Target, synaptonemal complex central element protein 3: MADSDPGERSYDNMLKMLSDLNKDLEKLLEEMEKISVQATWMAYDMVVMRTNPTLAESMRRLEDAFLNCKEEMEKNWQELLTETKRKQ

Starting minibinder, 92 residues: SDDDDEEELNKKYKKLLEELKERAIEVVSRDLKKIDKKAEEIIEAIEENLDDEDAEELKEEFIRKNSRLVRWLKEVAEALLEVLDQLIAALS

This is the structural model for those sequences.
């Protein structure tokens, strides 16, 4: 604590806060994935998935949203980490 | 009777779907607010740890990227809620 550059120590803490936020966002997406998987299995049990075109469309939009969110999350973390280290 | 058994199964499925819906609502209404609060703390840390010019640049990039990601998480949750609502309605 007393033997490190105060600016660099504070900078490392900022990087940790960014990493922790990214982990929280990943956990929220993962939790929604679990809910989506459970909902999909229940739709299959109820034999409504293939015979309801409105539900099928909603499931496609959900899949697209997951893919976009995962891609953005992975991209954002890497870009923010790189940009933050350049400013160090 | 068979009608009573089917009605009991539908009640079980409806209860489970409602529990999943409540969790998805928490994501949109509560958990994303916690994320926003943490994002505010990160913005303060950026301002405290960088020169004004670097802080503004990183802060603007962080805000833009985080806002887009939060928007996508909201879209996932809203799309999930729509699916859950349709499944619950199918049991009516």
């Amino acid at each position: 604590m007393a033997d490190s550059d105060p600016g660099e120590r504070s900078y490392d803490n900022m990087l940790k806060m960014l990493s922790d936020l990214n982990k929280d966002l990943e956990k929220l997406l993962e939790e929604m994935e679990k809910i989506s998987v459970q909902a999909t299995w229940m739709a299959y049990d109820m034999v409504v998935m293939r015979t309801n075109p409105t539900l099928a469309e909603s499931m496609r939009r959900l899949e697209d949203a997951f893919l976009n969110c995962k891609e953005e999350m992975e991209k954002n973390w890497q870009e923010l980490l790189t940009e933050t280290k350049r400013k160090q | 009777s068979d009608d009573d058994d089917e009605e009991e199964l539908n009640k079980k499925y409806k209860k489970l779907l409602e529990e999943l819906k409540e969790r998805a609502i928490e994501v949109v209404s509560r958990d994303l607010k916690k994320i926003d609060k943490k994002a505010e703390e990160i913005i303060e840390a950026i301002e405290e740890n960088l020169d004004d010019e670097d802080a503004e640049e990183l802060k603007e990039e962080f805000i833009r990227k985080n806002s887009r990601l939060v928007r996508w998480l909201k879209e996932v949750a809203e799309a999930l809620l729509e699916v859950l609502d349709q499944l619950i309605a199918a049991l009516s």

The binder lays two helices along an extended, largely helical site. Target leucines and methionines, including L18, L21, L25, M32, M42, M46 and L62, form a nonpolar strip bordered by charged residues such as D24, E31, E72, E83 and K87. All structures and binding outcomes here are predicted by computation rather than measured.

Each candidate is compared with the parent sequence, the best design up to that point. Mutations always refer to the binder, and target residues are labelled as such.

## Candidate 1: L80W

In the L80W variant, predicted recognition of the target is poorer. Tryptophan keeps leucine's contacts with target M32, I35 and L62 and forms a hydrogen bond to target S36, but binder L87 loses target A39. The large ring may crowd a space that suits leucine.

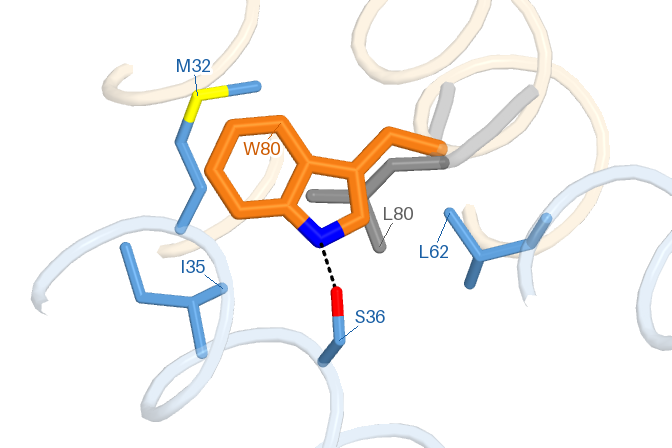
L80W beside target M32, I35, S36 and L62, with the old side chain gray, the new one orange and target residues blue. These views use one predicted model apiece and draw its polar contacts as dashes; the description keeps to bonds found in a majority of the models.

## Candidate 2: L16R+W72A

Per the model, L16R+W72A probably enhances recognition of the target. Position 16 touches target M42 as either residue. W72 spans target A65, N68, C69 and E72, whereas alanine reaches only C69. Removing the ring may let the helices settle better, although neither mutation is tested alone. Both enter the parent sequence.

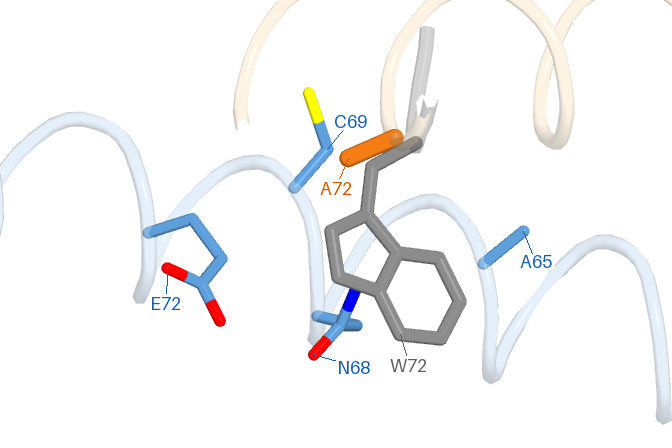
W72A beside target A65, N68, C69 and E72.

## Candidate 3: K34Q+Q86E

The modelled interaction of K34Q+Q86E keeps the strength of the parent sequence, which is retained. Q34 gives up a salt bridge to target D24. E86 keeps the hydrogen bond to target S58 but loses one to the backbone of target L55. Neither lost bond appears essential.

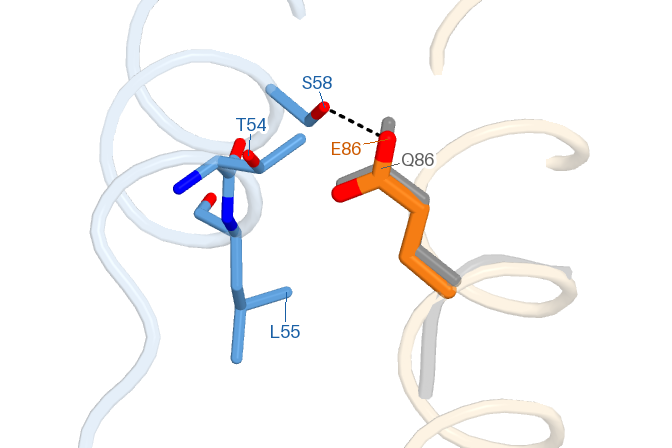
Q86E with target T54, L55 and S58.

## Candidate 4: R16L+L80I

Set against the parent sequence, R16L+L80I is predicted to bind more weakly. Position 16 still touches target M42, while I80 holds target M32 and L62 but loses I35 and S36. Branching close to the backbone may fit poorly here, though the reversion at 16 could also contribute.

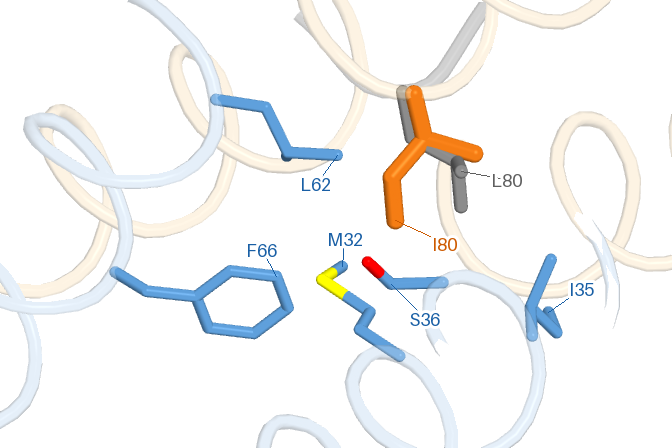
L80I among target M32, I35, S36, L62 and F66.

## Candidate 5: L73V+Q86F

With L73V+Q86F, the binder is expected to bind less tightly. L73 reaches target L25, L28, L29, M32, C69 and M73, of which the shorter valine keeps only L28. F86 adds contact with target N52 but cannot make glutamine's hydrogen bonds. Either loss could matter.

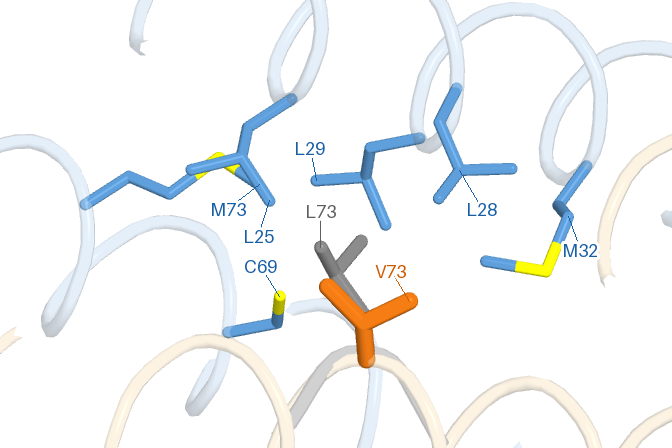
L73V among target L25, L28, L29, M32, C69 and M73.

## Candidate 6: L32W

In the L32W variant, computed recognition of the target is intact. Both side chains rest against target L28, so the larger ring finds no new partner. The parent sequence keeps leucine.

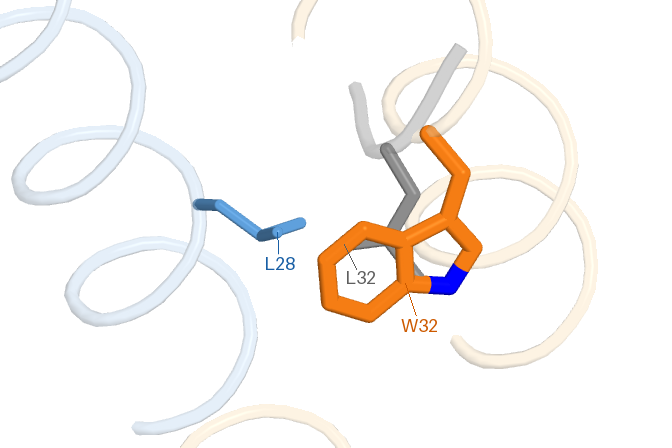
L32W next to target L28.

## Candidate 7: A90L

Per the model, A90L probably leaves recognition of the target unchanged. Alanine only grazes target M46 and V48. Leucine meets target V48 more fully, but this contact near the binder's end brings no evident benefit and is not carried forward.

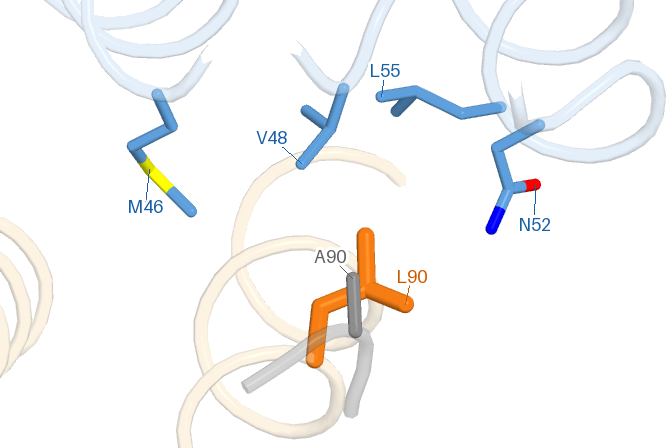
A90L near target M46, V48, N52 and L55.

## Candidate 8: F62V+Q86S

The predicted interaction of F62V+Q86S loses strength against the parent sequence. F62 lies among target L18, L21, W77 and L80, a nonpolar cluster that valine scarcely reaches. S86 also loses the hydrogen bonds to target L55 and S58. A cavity at 62 is a plausible cause, but the two effects are not separated.

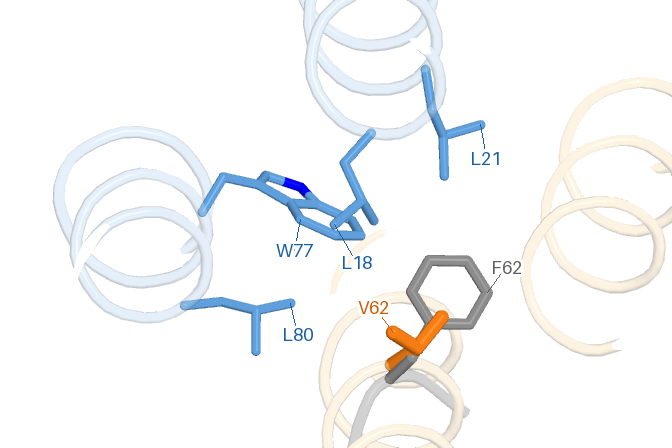
F62V among target L18, L21, W77 and L80.

## Candidate 9: R23P

Compared in the model, R23P and the parent sequence bind about equally. Proline keeps contact with target I35 but loses the salt bridge to target E31. It usually disturbs helices, and the contacts do not explain why it is tolerated here. R23 stays.

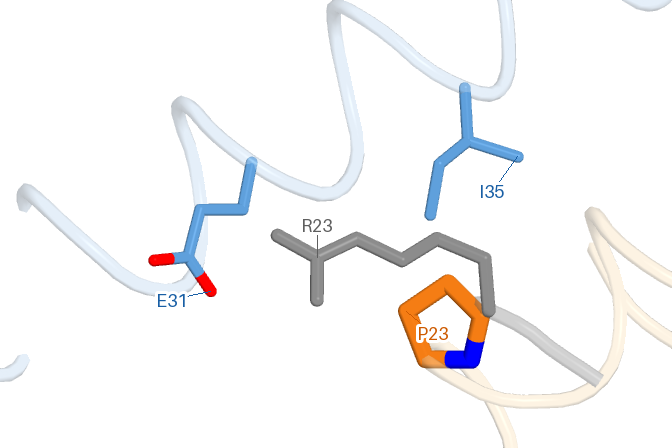
R23P beside target E31 and I35.

## Candidate 10: L69V+L73P

With L69V+L73P, the binder is expected to hold the target less tightly. Position 69 exchanges target E72 and M73 for N76, and P73 retains only target L28 and C69. Lost nonpolar packing and a proline within the second helix are both likely costs.

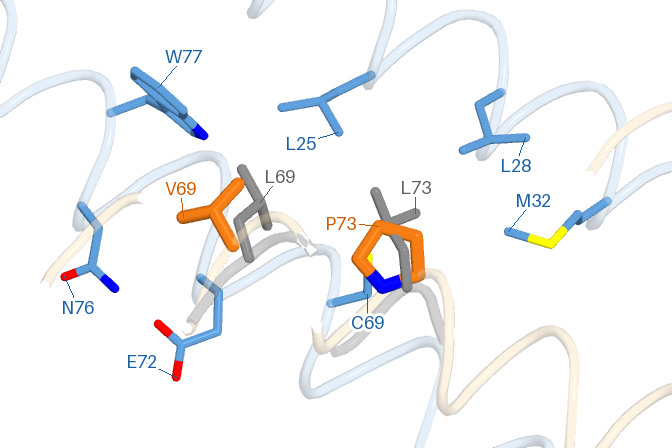
L69V+L73P with target L25, L28, M32, C69, E72, N76 and W77.

## Candidate 11: D31E+Q86I

In the D31E+Q86I variant, predicted recognition is preserved. E31 gains a salt bridge to target K27 but approaches the like charge of target D24. I86 touches target T54 and L55 without hydrogen bonds, suggesting that glutamine's are dispensable. Neither mutation is kept.

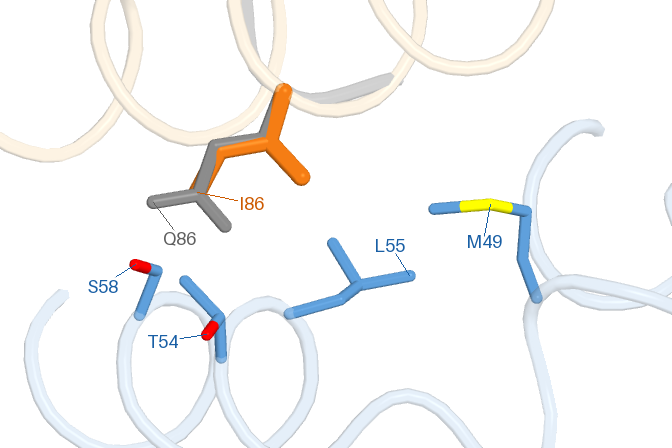
Q86I near target M49, T54, L55 and S58.

## Candidate 12: L91W

Per the model, L91W probably impairs recognition of the target. Tryptophan keeps target M46 and adds V48, but binder L87 loses its own contact with target M46. The ring may gain its place at that neighbour's expense.

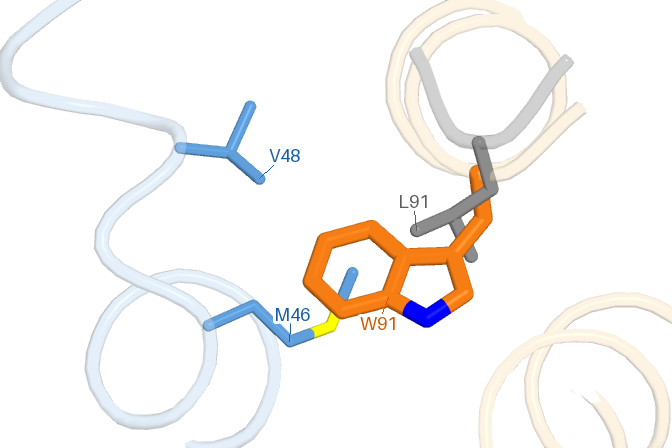
L91W beside target M46 and V48.

## Candidate 13: E61L+E82T

The computed interaction of E61L+E82T gains strength over the parent sequence. L61 keeps target L80 and adds contact with target E83, while T82 loses a hydrogen bond to target S58. Replacing a negative charge with a nonpolar group beside an acidic patch may explain the gain, though neither mutation is isolated. Both are carried forward.

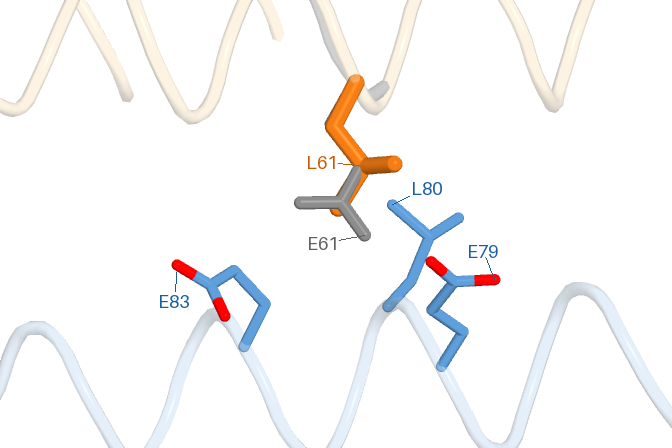
E61L with target E79, L80 and E83.

## Candidate 14: D31W+L58Q

Against the new parent sequence, D31W+L58Q is predicted to bind about the same. W31 extends from target L28 to D24 and K27, while Q58 loses target T84. The changes may offset each other or both matter little, and neither is adopted.

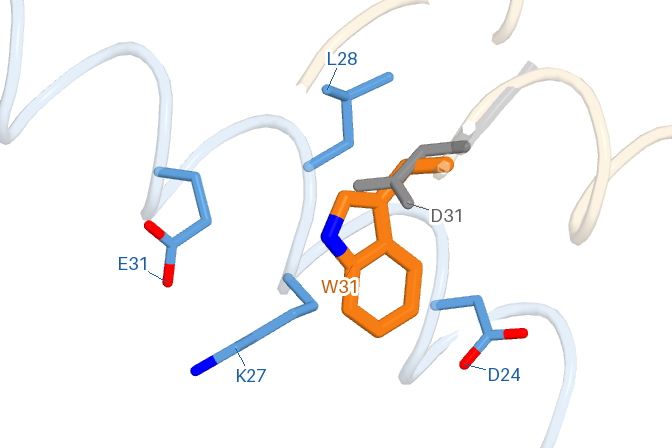
D31W near target D24, K27, L28 and E31.

## Candidate 15: K34L+E57D

With K34L+E57D, the binder is expected to bind just as tightly. The shorter D57 still pairs with target K87 and no longer lies close to target E83. L34 forfeits the salt bridge to target D24, again without apparent cost. The parent sequence is unchanged.

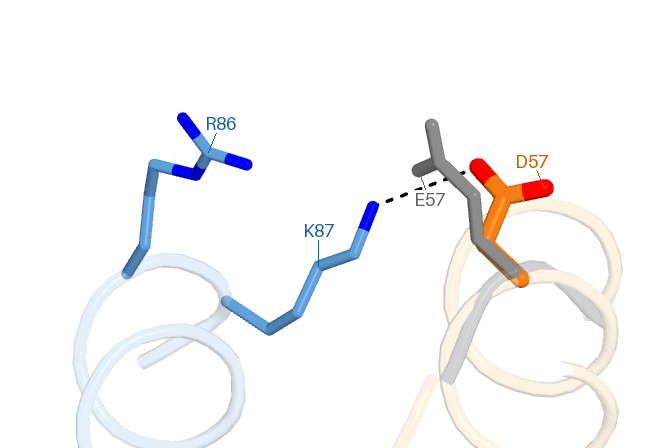
E57D beside target R86 and K87.

## Candidate 16: K38R+V83P

In the K38R+V83P variant, modelled recognition is poorer. R38 preserves the salt bridge to target D24, whereas P83 keeps target S58 and M59 but loses L62. Proline, which may also distort the helix, is the likelier cause, although it is not tested alone.

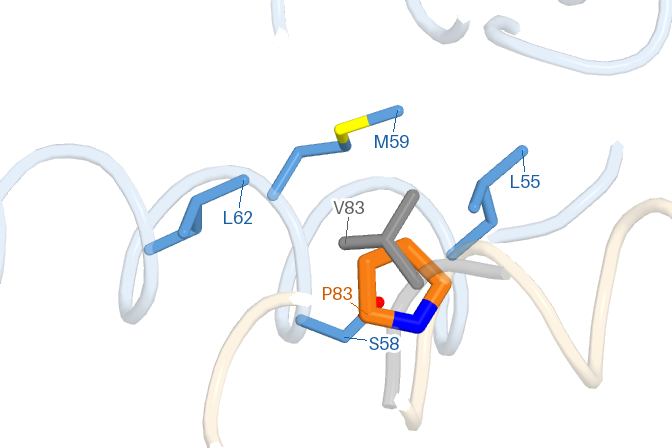
V83P among target L55, S58, M59 and L62.

## Candidate 17: L69N

Per the model, L69N probably improves recognition of the target. Asparagine retains target L25 and M73, leaves target E72 and forms a hydrogen bond to target N76. Its amide appears to suit this boundary between nonpolar and polar surface. L69N joins the parent sequence.

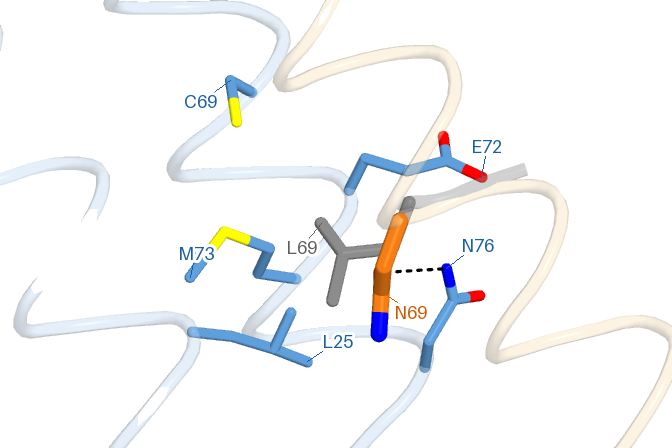
L69N with target L25, C69, E72, M73 and N76.

## Candidate 18: I42R+V83M

The predicted interaction of I42R+V83M is weaker than that of the parent sequence. R42 loses target L21 and brings a charge beside target M17 and L18. M83 keeps target M59 and L62 but loses S58. Charge on a nonpolar patch, extra length at 83, or both could be responsible.

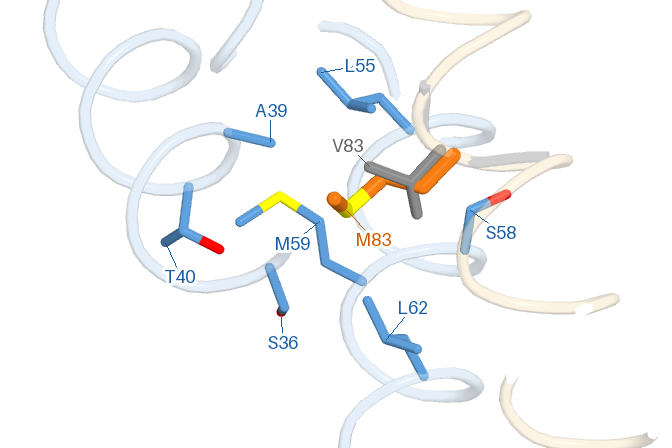
V83M near target A39, L55, S58, M59 and L62.

## Candidate 19: K37E

K37E and the parent sequence are computed to bind about equally. Neither lysine nor glutamate makes lasting contact with the target, which probably explains why reversing the charge has little effect. K37 is retained.

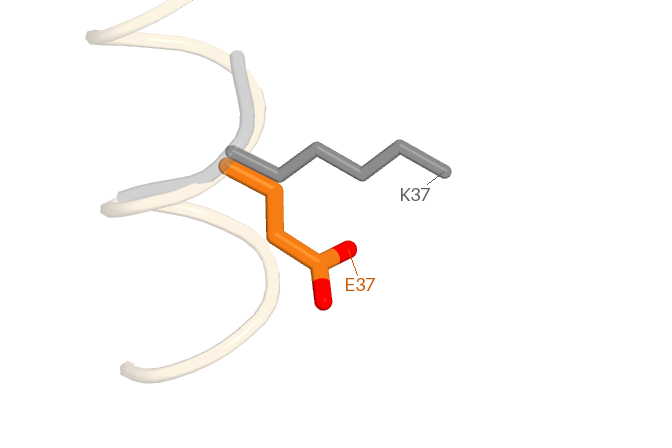
K37E, with no target residue close enough to be drawn.

## The best design

The best design is candidate 17, which carries L16R+E61L+L69N+W72A+E82T. It is predicted to bind far better than the start, and its interface is modelled with confidence.

Final sequence: SDDDDEEELNKKYKKRLEELKERAIEVVSRDLKKIDKKAEEIIEAIEENLDDEDAEELKELFIRKNSRNVRALKEVAEALLTVLDQLIAALS

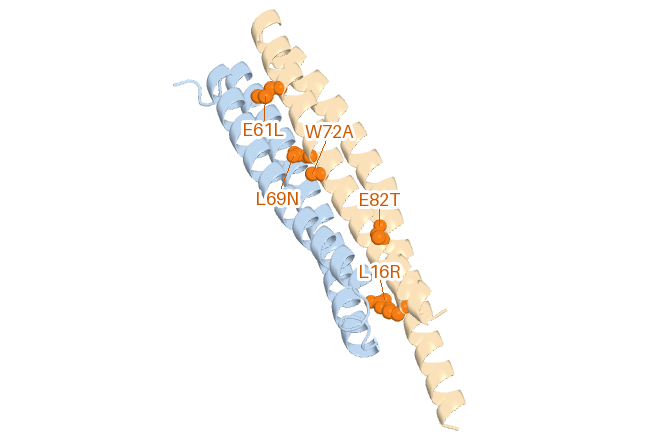
The whole final complex, with the target pale blue, the binder pale orange and side chains that differ from the start as orange spheres.

## What the target wants

The predictions favor a closely fitted nonpolar seam. Binder I42 and F62 cover target L18 and L21, binder L73, V76 and L80 surround target M32, and binder V83, L87 and L91 continue toward target M59 and M46. Single mutations support leucine over tryptophan at 80 and 91. The evidence for 42, 62, 73 and 83 comes from paired mutations, and that for 76 and 87 from contacts alone.

Along the seam's edge, the predictions favor asparagine at 69, within hydrogen-bonding reach of target N76. They also favor a small alanine at 72 together with arginine at 16, and uncharged leucine at 61 together with threonine at 82. Binder positions 23, 31, 32, 34, 37 and 90 tolerate the substitutions tried, and the salt bridges from 23 and 34 appear optional.

The changes to avoid, by these predictions, mostly disturb the seam: tryptophan at 80 or 91 and, less certainly, isoleucine at 80, shorter side chains at 62 or 73, charge at 42, methionine at 83, and proline at 73 or 83.